# An antibody Fv against intraflagellar transport protein 56-like protein

The binder covered a largely helical surface of the intraflagellar transport protein 56-like protein from Bilateria, where aromatic and aliphatic side chains lay among glutamines and charged residues. The sequence used may be a single domain of that protein.

Target sequence: MGQFFYSAKAFDLLEKIDTNPEYWEGKRGACCGLFQMIVAKKEPKEMIHEIFTLLRNSSNPQTEQIIKVMKNWGKENNVIV

Starting Fv: VH: EVQLVESGGGLVQPGGSLRLSCATSGYSSSPLYTHWVRQAPGKGLEWVASIDIISDTTNYNQRFKGRFTISLDKSKRTAYLQMNSLRAEDTAVYYCASSFYSYFNYWGQGTLVTVSS VL: DIQMTQSPSSLSASVGDRVTITCRASQSVDRLGDIYLHWYQQKPGKAPKVLISYASYLYSGVPSRFSGSGSGTDFTLTISSLQPEDFATYYCQHYRSGLWTFGQGTKVEIK

Co-folded model of the target and the binder:
């Protein structure tokens, strides 16, 4: 079984090498999948910081909007943000 | 807590139009996607449409493309489903749902649309 | 598009029974080994609630008698010892590239 963290890291590396928008979309998806596992309490909540690091490696304007959504969820659910 | 509240359901004649609304209430953020999912009486769930609230990208079940349009008013934190050329088979409870990614994290209570003479 | 076929469409069972529901996808539902297959429970007059995400991960607060397994195209939801509150309709759902697809549902009824 694959893991979203490793998928996100793979797309992060690909995005650094090539500016293909598909790699951003893959990274966003894998990061959001990992987040859904945190919501389900199947991944440690501390992994949210790895999500933020991976997203912020992009200069994509979506990055801080997505992070804000995750932080707001964390605040409302007593999760470290 | 995220709450999704649907409105706009009701009785409409075949060939008519109806606009459903889905408002996020209680708090400042919704998840990353808003969806419409319907369920005809006694039948299963059917995904209708989605909108990515960050990029405004929309996706449709091909069965409804051209007749149904999802849209978002960010200032009102409200998504809409515009339904045109309605048919009897469109009679269903329409749920608003939201997700962070590939499964639906939150659901509204549903609003009933009845298409009948 | 990927189609999801559940079986059986309905079943009757007694409290304490082991129940198995299957979901078959027309194509593989994985991406880089991540499996985009989810299970929901729906009671009459209520919206669905997620039980299991990504084939096998029990959602927060879901009893351990629920389990999911499978990969590729064939997936199973199991209830190890059916309880009165488990009489409901169960749906599988997949996601791929901006498309969300449900199975037809399986109704679990009291025998």
């Amino acid at each position: 079984m694959g893991q979203f963290f490793y998928s996100a890291k793979a797309f992060d590396l690909l995005e650094k090498i090539d500016t293909n928008p598909e790699y951003w979309e893959g990274k966003r998806g894998a990061c959001c999948g990992l987040f859904q596992m945190i919501v389900a309490k199947k991944e440690p909540k501390e992994m949210i910081h790895e999500i933020f690091t991976l997203l912020r490696n992009s200069s994509n304007p979506q990055t801080e909007q997505i992070i804000k959504v995750m932080k707001n969820w964390g605040k409302e659910n007593n999760v470290i943000v | 807590e995220v709450q999704l509240v649907e409105s706009g359901g009701g009785l409409v004649q075949p060939g008519g139009s109806l606009r459903l609304s889905c408002a996020t209430s209680g708090y400042s953020s919704s998840p990353l996607y808003t969806h419409w999912v319907r369920q005809a009486p006694g039948k299963g769930l059917e995904w209708v449409a989605s909108i990515d609230i960050i990029s405004d990208t929309t996706n449709y079940n091909q069965r409804f493309k051209g007749r149904f349009t999802i849209s978002l008013d960010k200032s009102k934190r409200t998504a809409y489903l515009q339904m045109n050329s309605l048919r009897a088979e469109d009679t269903a409870v329409y749920y608003c749902a939201s997700s962070f990614y590939s499964y639906f994290n939150y659901w509204g209570q549903g609003t009933l649309v009845t298409v009948s003479s | 598009d990927i189609q999801m076929t559940q079986s059986p469409s309905s079943l009757s069972a007694s409290v304490g029974d082991r129940v198995t529901i299957t979901c078959r996808a027309s194509q593989s539902v994985d991406r880089l080994g991540d499996i985009y297959l989810h299970w929901y429970q729906q009671k009459p007059g209520k919206a669905p609630k997620v039980l299991i995400s990504y084939a096998s991960y029990l959602y927060s607060g879901v009893p351990s008698r629920f389990s999911g397994s499978g990969s590729g195209t064939d997936f199973t939801l199991t209830i190890s010892s059916l309880q009165p509150e488990d009489f409901a309709t169960y749906y599988c759902q997949h996601y791929r590239s901006g498309l969300w697809t449900f199975g037809q549902g399986t109704k679990v009824e009291i025998k």

Nothing was tested at the bench, so all structures and effects on binding are predictions. Numbering runs sequentially along each chain rather than by an antibody scheme. Binder residues carry the label VH or VL, and unlabelled residues belong to the target. Each variant was built on, and compared with, the best design so far, called the working design.

## The light-chain loops and CDR-H3

The first variant changed VL aspartate 34 to serine in CDR-L1 and VL serine 53 to alanine in the framework. The aspartate had rested against Gln3 and Phe4 and hydrogen-bonded to Ser7 and the Phe4 backbone, while VL Ser53 had grazed Ala40. Predicted affinity was lower. VL Ser34 kept only the Phe4 contact, and VL Ala53 made no steady contact. The shorter side chain at VL 34 probably covered too little of this helix.

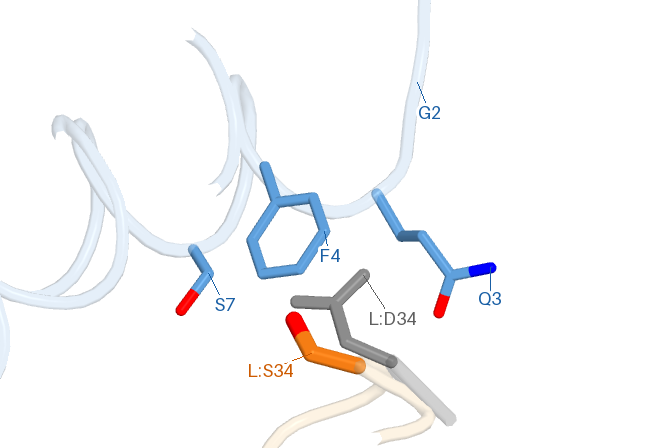
VL aspartate 34 to serine is shown near Gln3, Phe4 and Ser7, with the old side chain gray, the new one orange and target residues blue. These views use one predicted model apiece and draw its polar contacts as dashes; the description keeps to bonds found in a majority of the models.

Next came VH tyrosine 101 to glutamate, VL leucine 32 to phenylalanine and VL tyrosine 54 to threonine. VH Tyr101 in CDR-H3 had lain along Gly29, Cys32, Gly33 and Gln36, and VL Leu32 against Phe11. VL Tyr54 in CDR-L2 had touched Phe4 and Met37 and hydrogen-bonded to Gln36. The set was computed to be strongly unfavorable, and the Fv could not be placed reliably. Glycines leave a flat patch on a helix, which plausibly suited a ring better than a carboxylate.

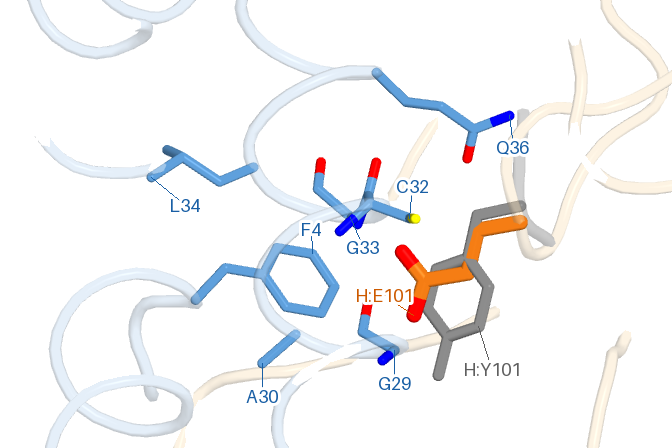
VH tyrosine 101 to glutamate is overlaid on the earlier pose beside Gly29, Cys32, Gly33 and Gln36.

VL leucine 32 to valine, VL tyrosine 54 to alanine and VL serine 60 to tyrosine replaced the partners of Phe11, of Phe4, Gln36 and Met37, and of Ala40 and Lys41, respectively. Predicted affinity was far lower, with no dependable binding geometry. Shortening the leucine and tyrosine may have left the target's phenylalanines poorly covered.

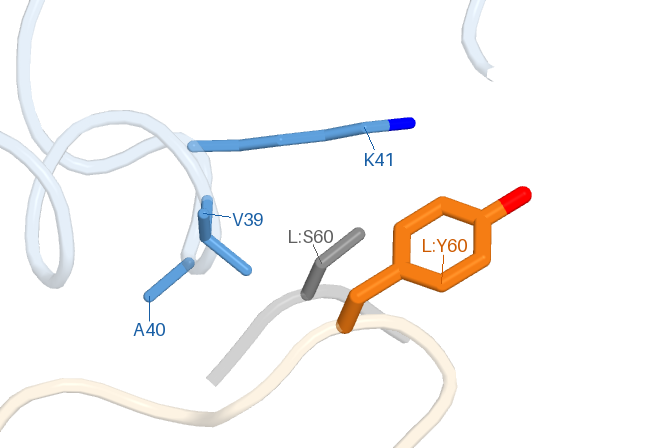
VL serine 60 to tyrosine is shown with Val39, Ala40 and Lys41.

Another variant paired VH isoleucine 54 to serine, at the CDR-H2 contact with Gln62 and Gln65, with VH tyrosine 101 to phenylalanine, over Gly29 and Gly33. It was predicted to destabilize the complex greatly, and its placement was uncertain. Either the lost isoleucine bulk or the missing tyrosine hydroxyl could have been responsible.

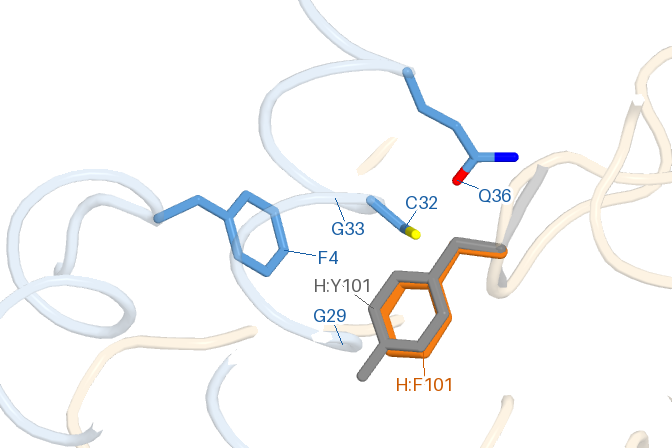
VH tyrosine 101 to phenylalanine is overlaid on the earlier pose near Gly29, Gly33 and Gln36.

VH phenylalanine 100 to serine was combined with VL tyrosine 54 to tryptophan. The phenylalanine had nestled among Phe35, Gln36, Val39, Val69 and Trp73, and the tyrosine had met Phe4, Gln36 and Met37. This pair was computed to be highly unfavorable and gave no trustworthy structure. Serine probably could not fill the hydrophobic site, though the larger tryptophan may also have crowded its neighbors.

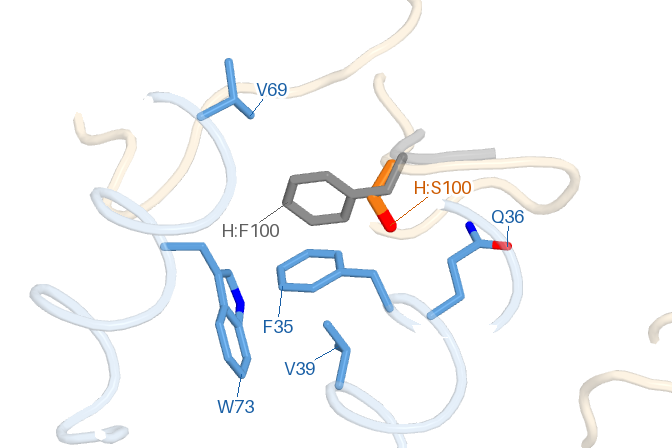
VH phenylalanine 100 to serine is set on the earlier pose among Phe35, Val39, Val69 and Trp73.

## CDR-H1, CDR-H2 and the light-chain rim

VH serine 30 to arginine and VL glycine 33 to tyrosine altered peripheral positions: the serine had brushed Val69, and the glycine had no steady partner. Predicted affinity was much lower, and no clear pose emerged. The old contacts did not explain this, although large side chains might have disturbed the loop shapes.

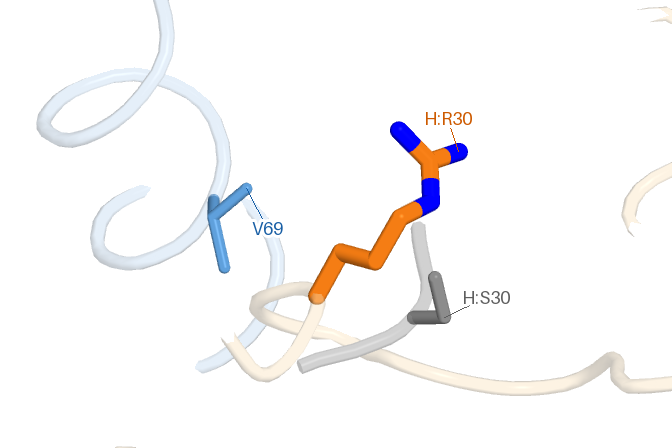
VH serine 30 to arginine is overlaid on the earlier pose beside Val69.

The next mutations were VH leucine 32 to methionine, where CDR-H1 leaned on Ile66 and Val69, and VL tyrosine 54 to glycine, facing Phe4, Gln36 and Met37. They were predicted to destabilize the complex severely, leaving its geometry unresolved. Because methionine preserves hydrophobic character, removal of the tyrosine ring seemed the likelier cause, but it was not tested alone.

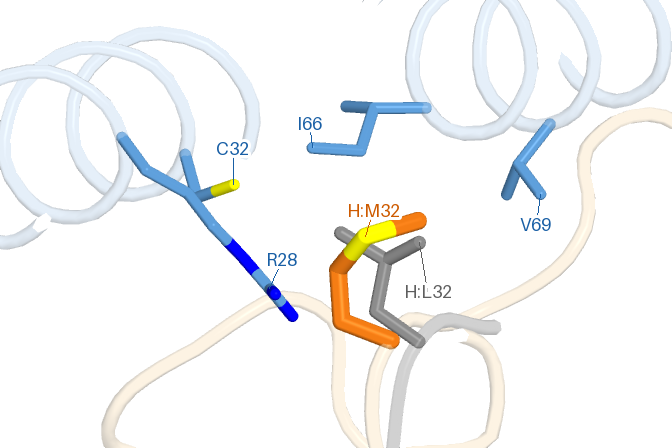
VH leucine 32 to methionine is set on the earlier pose with Arg28, Cys32, Ile66 and Val69.

VH tyrosine 33 to methionine changed a glancing contact with Arg28, while VH phenylalanine 100 to arginine replaced the ring beside Phe35, Val69 and Trp73. The result was computed to be very unfavorable, without a reliable pose. Burying a charge among those nonpolar residues would probably have been costly.

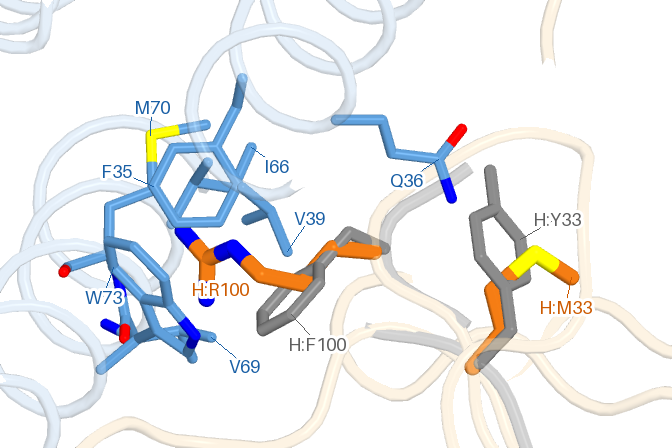
VH phenylalanine 100 to arginine and VH tyrosine 33 to methionine are overlaid on the earlier pose near Phe35, Val69 and Trp73.

VH tyrosine 103 to glycine came with VL tyrosine 54 to serine and VL serine 60 to alanine. Both tyrosines had hydrogen-bonded with Gln36, and VL Ser60 had touched Ala40 and Lys41. Predicted affinity was far lower, and new contacts could not be assigned. Removing both rings may have dismantled the enclosure around Gln36.

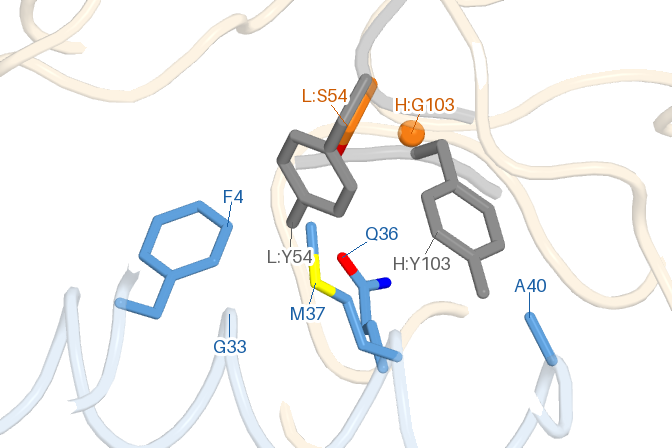
VL tyrosine 54 to serine and VH tyrosine 103 to glycine are set on the earlier pose around Phe4, Gln36 and Met37.

A further variant carried VH tyrosine 33 to serine, VL arginine 31 to lysine and VL tyrosine 57 to phenylalanine. VH Tyr33 had skimmed Arg28, VL Arg31 had skimmed Gly26, and VL Tyr57 had pressed against Met37 and Lys42. The combination was computed to be strongly unfavorable, with no settled pose. The contacts offered little explanation, since both VL changes were conservative and VH Tyr33 had hardly engaged the target.

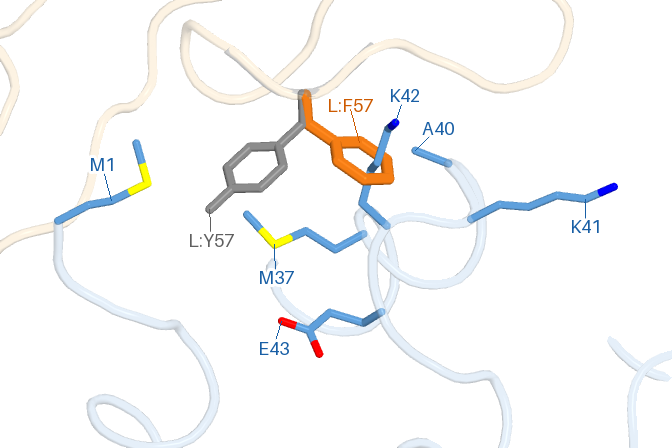
VL tyrosine 57 to phenylalanine is overlaid on the earlier pose beside Met37 and Lys42.

VH aspartate 52 to leucine replaced the salt-bridge partner of Arg28, and VL serine 60 to tyrosine changed the neighbor of Ala40 and Lys41. Together they were predicted to destabilize the complex greatly, and the Fv had no convincing placement. Leucine cannot pair with arginine's charge, a plausible cause, although added bulk at VL 60 remained another.

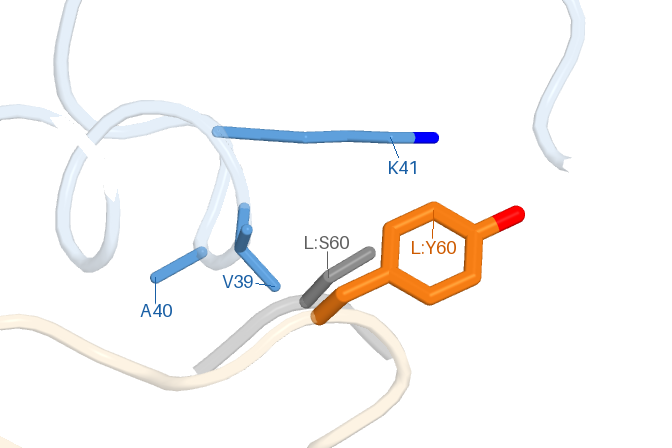
VL serine 60 to tyrosine is set on the earlier pose near Val39, Ala40 and Lys41.

## Around target Gln36 and Phe4

VH serine 30 to glycine, VH tyrosine 103 to phenylalanine and VL isoleucine 35 to threonine were tried together. The serine had grazed Val69, the tyrosine had touched and hydrogen-bonded with Gln36, and the isoleucine had no steady contact. Predicted affinity was higher, and this became the working design.

VH Phe103 stayed against Gln36 without the hydrogen bonds, VH Gly30 still grazed Val69, and VL Thr35 had no steady partner. Elsewhere, VH Tyr101 gained a hydrogen bond to the Glu25 backbone, the VL Leu32 backbone bonded to Gln3, and VL Tyr54 took over the Gly33 contact from VH Tyr101. VH Phe100 drew away from Val39 and Val69. The benefit may have come from the loops settling differently, and no single mutation could be credited.

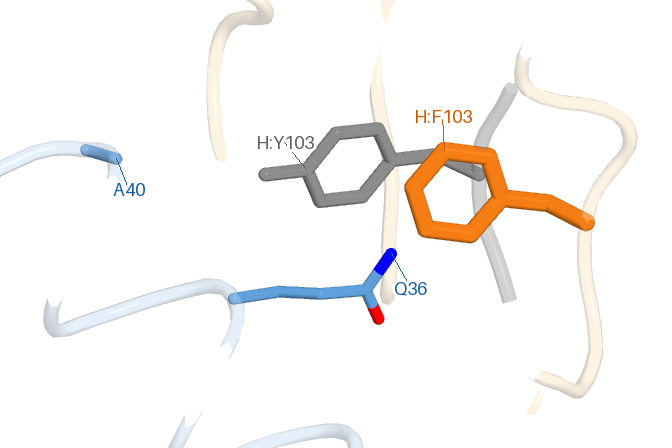
VH tyrosine 103 to phenylalanine is shown with Gln36 and Ala40.

On this background, VH phenylalanine 100 to leucine was paired with VL aspartate 34 to glutamate. The phenylalanine had contacted Gln36 and Trp73, while the aspartate had touched Phe4 and bonded to Ser7. The variant was computed to be unfavorable. VH Leu100 reached Cys32, Phe35, Gln36 and Trp73, and VL Glu34 kept the Ser7 bond while extending to Ala30. However, the hydrogen bonds from VL Leu32 to Gln3 and VL Tyr54 to Gln36 disappeared. Wider contact perhaps failed to offset the loss of an aromatic ring or the placement of a charge near Ala30.

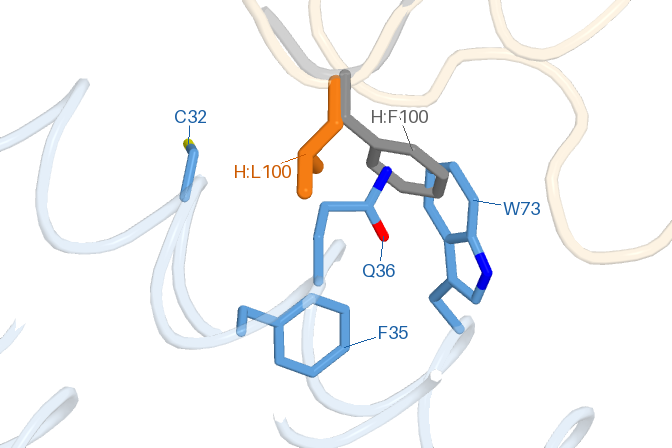
VH phenylalanine 100 to leucine is shown among Cys32, Phe35, Gln36 and Trp73.

VH serine 29 to alanine, at a faint contact with Val69 and Asn72, was paired with VL aspartate 34 to leucine, facing Phe4 and Ser7. These mutations were predicted to stabilize the complex and joined the working design.

VH Ala29 rested on Asn72 and Trp73, and VL Leu34 fitted against Gln3, Phe4, Ser7 and Ala30. VL Arg31 gained a salt bridge to Glu22 and a hydrogen bond to its backbone, and VH Asn105 bonded to Gln36. VH Tyr101 left Cys32. The same VL Leu32 and VL Tyr54 hydrogen bonds vanished as in the preceding variant, so their loss alone was unlikely to explain that result. The site between Phe4 and Ala30 seemed to prefer nonpolar bulk to a bond with Ser7, though the alanine may have contributed.

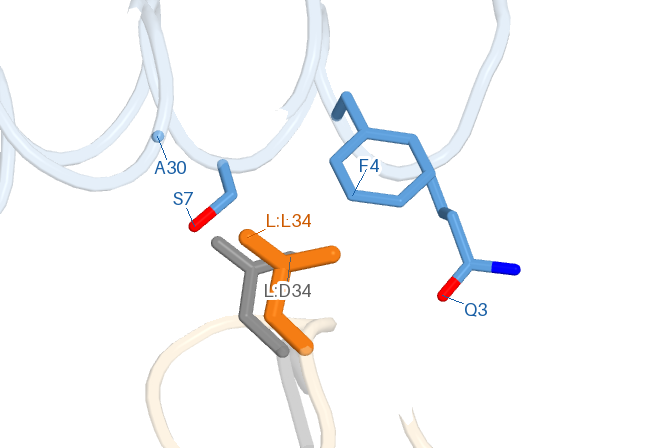
VL aspartate 34 to leucine is shown against Gln3, Phe4, Ser7 and Ala30.

## CDR-L1 and the charged residues nearby

VL leucine 32 to phenylalanine and VL leucine 34 to glutamine came next. VL Leu32 had touched Ala10 and Phe11, its backbone bonding to Ser7, and VL Leu34 had occupied the site between Phe4 and Ala30. Predicted affinity was far lower. The Fv shifted, with VL Phe32 meeting Phe11, Glu22 and Tyr23 and VL Gln34 only brushing Ser7 and Phe11. VH Leu32 moved from Val69 toward Arg28 and Cys32, and VH Phe100 lost Trp73. The paired VL leucines had probably helped hold the whole Fv in register.

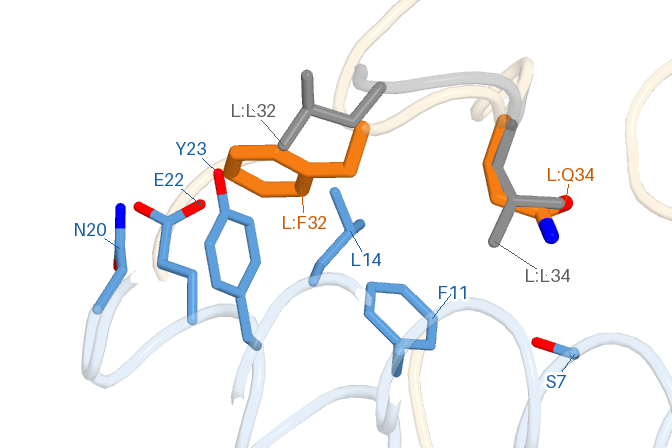
VL leucine 32 to phenylalanine and VL leucine 34 to glutamine are shown near Ser7, Phe11, Glu22 and Tyr23, with the old binder laid onto the new pose.

The same mutations, VL leucine 32 to phenylalanine and VL leucine 34 to glutamine, were then joined by VH threonine 34 to methionine, at a position with no steady target contact. This too was computed to be strongly unfavorable. VH Met34 stayed off the target, VL Phe32 held only Phe11, and VL Gln34 only Phe4. VH Tyr101 lost its packing on Glu25 and its bond to that backbone, and VL Arg31 its bond to the Glu22 backbone. The shared CDR-L1 mutations were the likely cause.

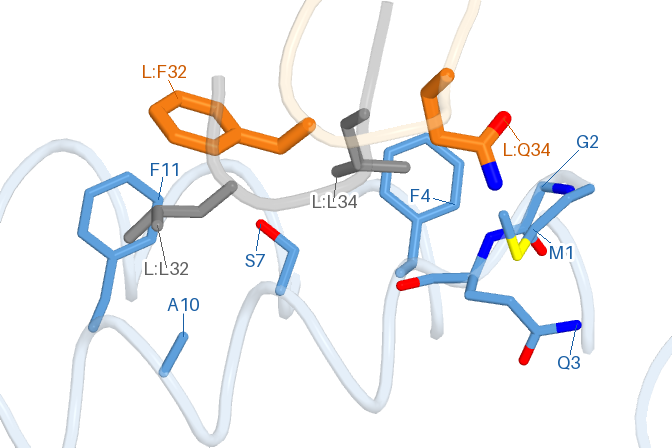
VL leucine 34 to glutamine and VL leucine 32 to phenylalanine are shown with Phe4, Ser7, Ala10 and Phe11.

Another variant combined VH alanine 29 to leucine, VL leucine 34 to glutamine and VL tyrosine 95 to glutamate. The alanine had touched Asn72 and Trp73, the leucine had lain between Phe4 and Ala30, and the CDR-L3 tyrosine had hydrogen-bonded to Glu25. The set was predicted to destabilize the complex. In a shifted pose, VH Leu29 met Cys32 and Val69, VL Gln34 merely grazed Phe11, and VL Glu95 had no steady partner. Repulsion from Glu25 may have compounded the loss of nonpolar packing at VL 34.

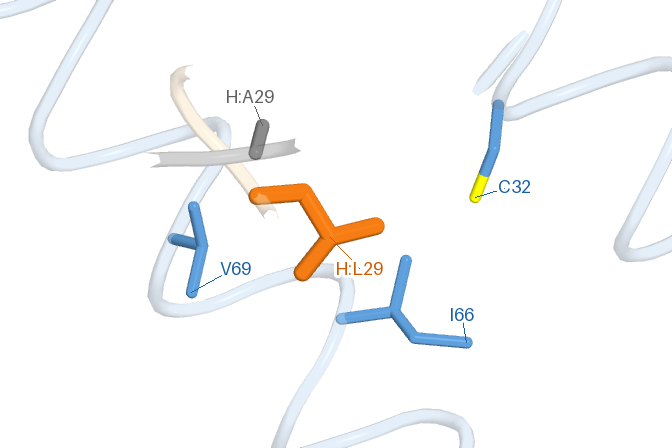
VH alanine 29 to leucine is shown near Cys32, Ile66 and Val69, with the old binder laid onto the new pose.

VH aspartate 52 to threonine, VH phenylalanine 100 to tyrosine and VL arginine 31 to tyrosine were also combined. The aspartate had paired with Arg28, and the phenylalanine had contacted Phe35, Gln36 and Trp73. The arginine had lain on Phe11 while forming salt bridges with Glu22 and Glu25. Predicted affinity was much lower, and no reliable pose was found. Lost charge pairing on both chains was a likely reason, and the effect of the hydroxyl at VH 100 could not be separated from it.

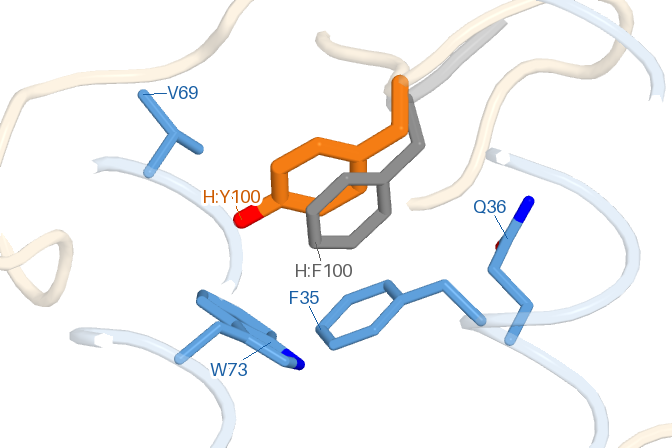
VH phenylalanine 100 to tyrosine is overlaid on the earlier pose among Phe35, Gln36, Val69 and Trp73.

## The whole interface

The best design carried VH serine 29 to alanine, VH serine 30 to glycine, VH tyrosine 103 to phenylalanine, VL aspartate 34 to leucine and VL isoleucine 35 to threonine. Its predicted affinity was far higher than that of the starting Fv, and its interface was modelled with confidence.

Final Fv: VH: EVQLVESGGGLVQPGGSLRLSCATSGYSAGPLYTHWVRQAPGKGLEWVASIDIISDTTNYNQRFKGRFTISLDKSKRTAYLQMNSLRAEDTAVYYCASSFYSFFNYWGQGTLVTVSS VL: DIQMTQSPSSLSASVGDRVTITCRASQSVDRLGLTYLHWYQQKPGKAPKVLISYASYLYSGVPSRFSGSGSGTDFTLTISSLQPEDFATYYCQHYRSGLWTFGQGTKVEIK

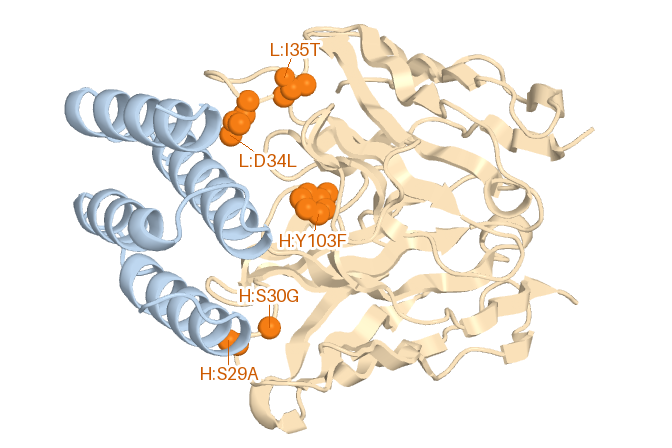
The whole final complex is shown with the target pale blue, the binder pale orange and the side chains that differ from the start as orange spheres.

The predictions favored an aromatic center, with VH Phe100 against Phe35 and Trp73, VH Tyr101 over Glu25 and Gly29, VH Phe103 on Gln36, and VL Tyr54 and VL Tyr57 on Phe4 and Met37. Beside it they favored leucines at VL 32 and VL 34, covering Phe11, Phe4 and Ala30, and small residues at VH 29 and VH 30. The preferred design also kept complementary polar partners: VH Asp52 for Arg28, VL Arg31 for Glu22 and Glu25, VL Tyr95 for Glu25, and VH Asn105 for Gln36.

They disfavored variants that replaced the central rings with small or charged residues, put a polar side chain at VL 34, added bulk at the loop edges or removed the salt bridges. Because every variant carried several mutations, these predicted preferences are firmer as a pattern than at any single position.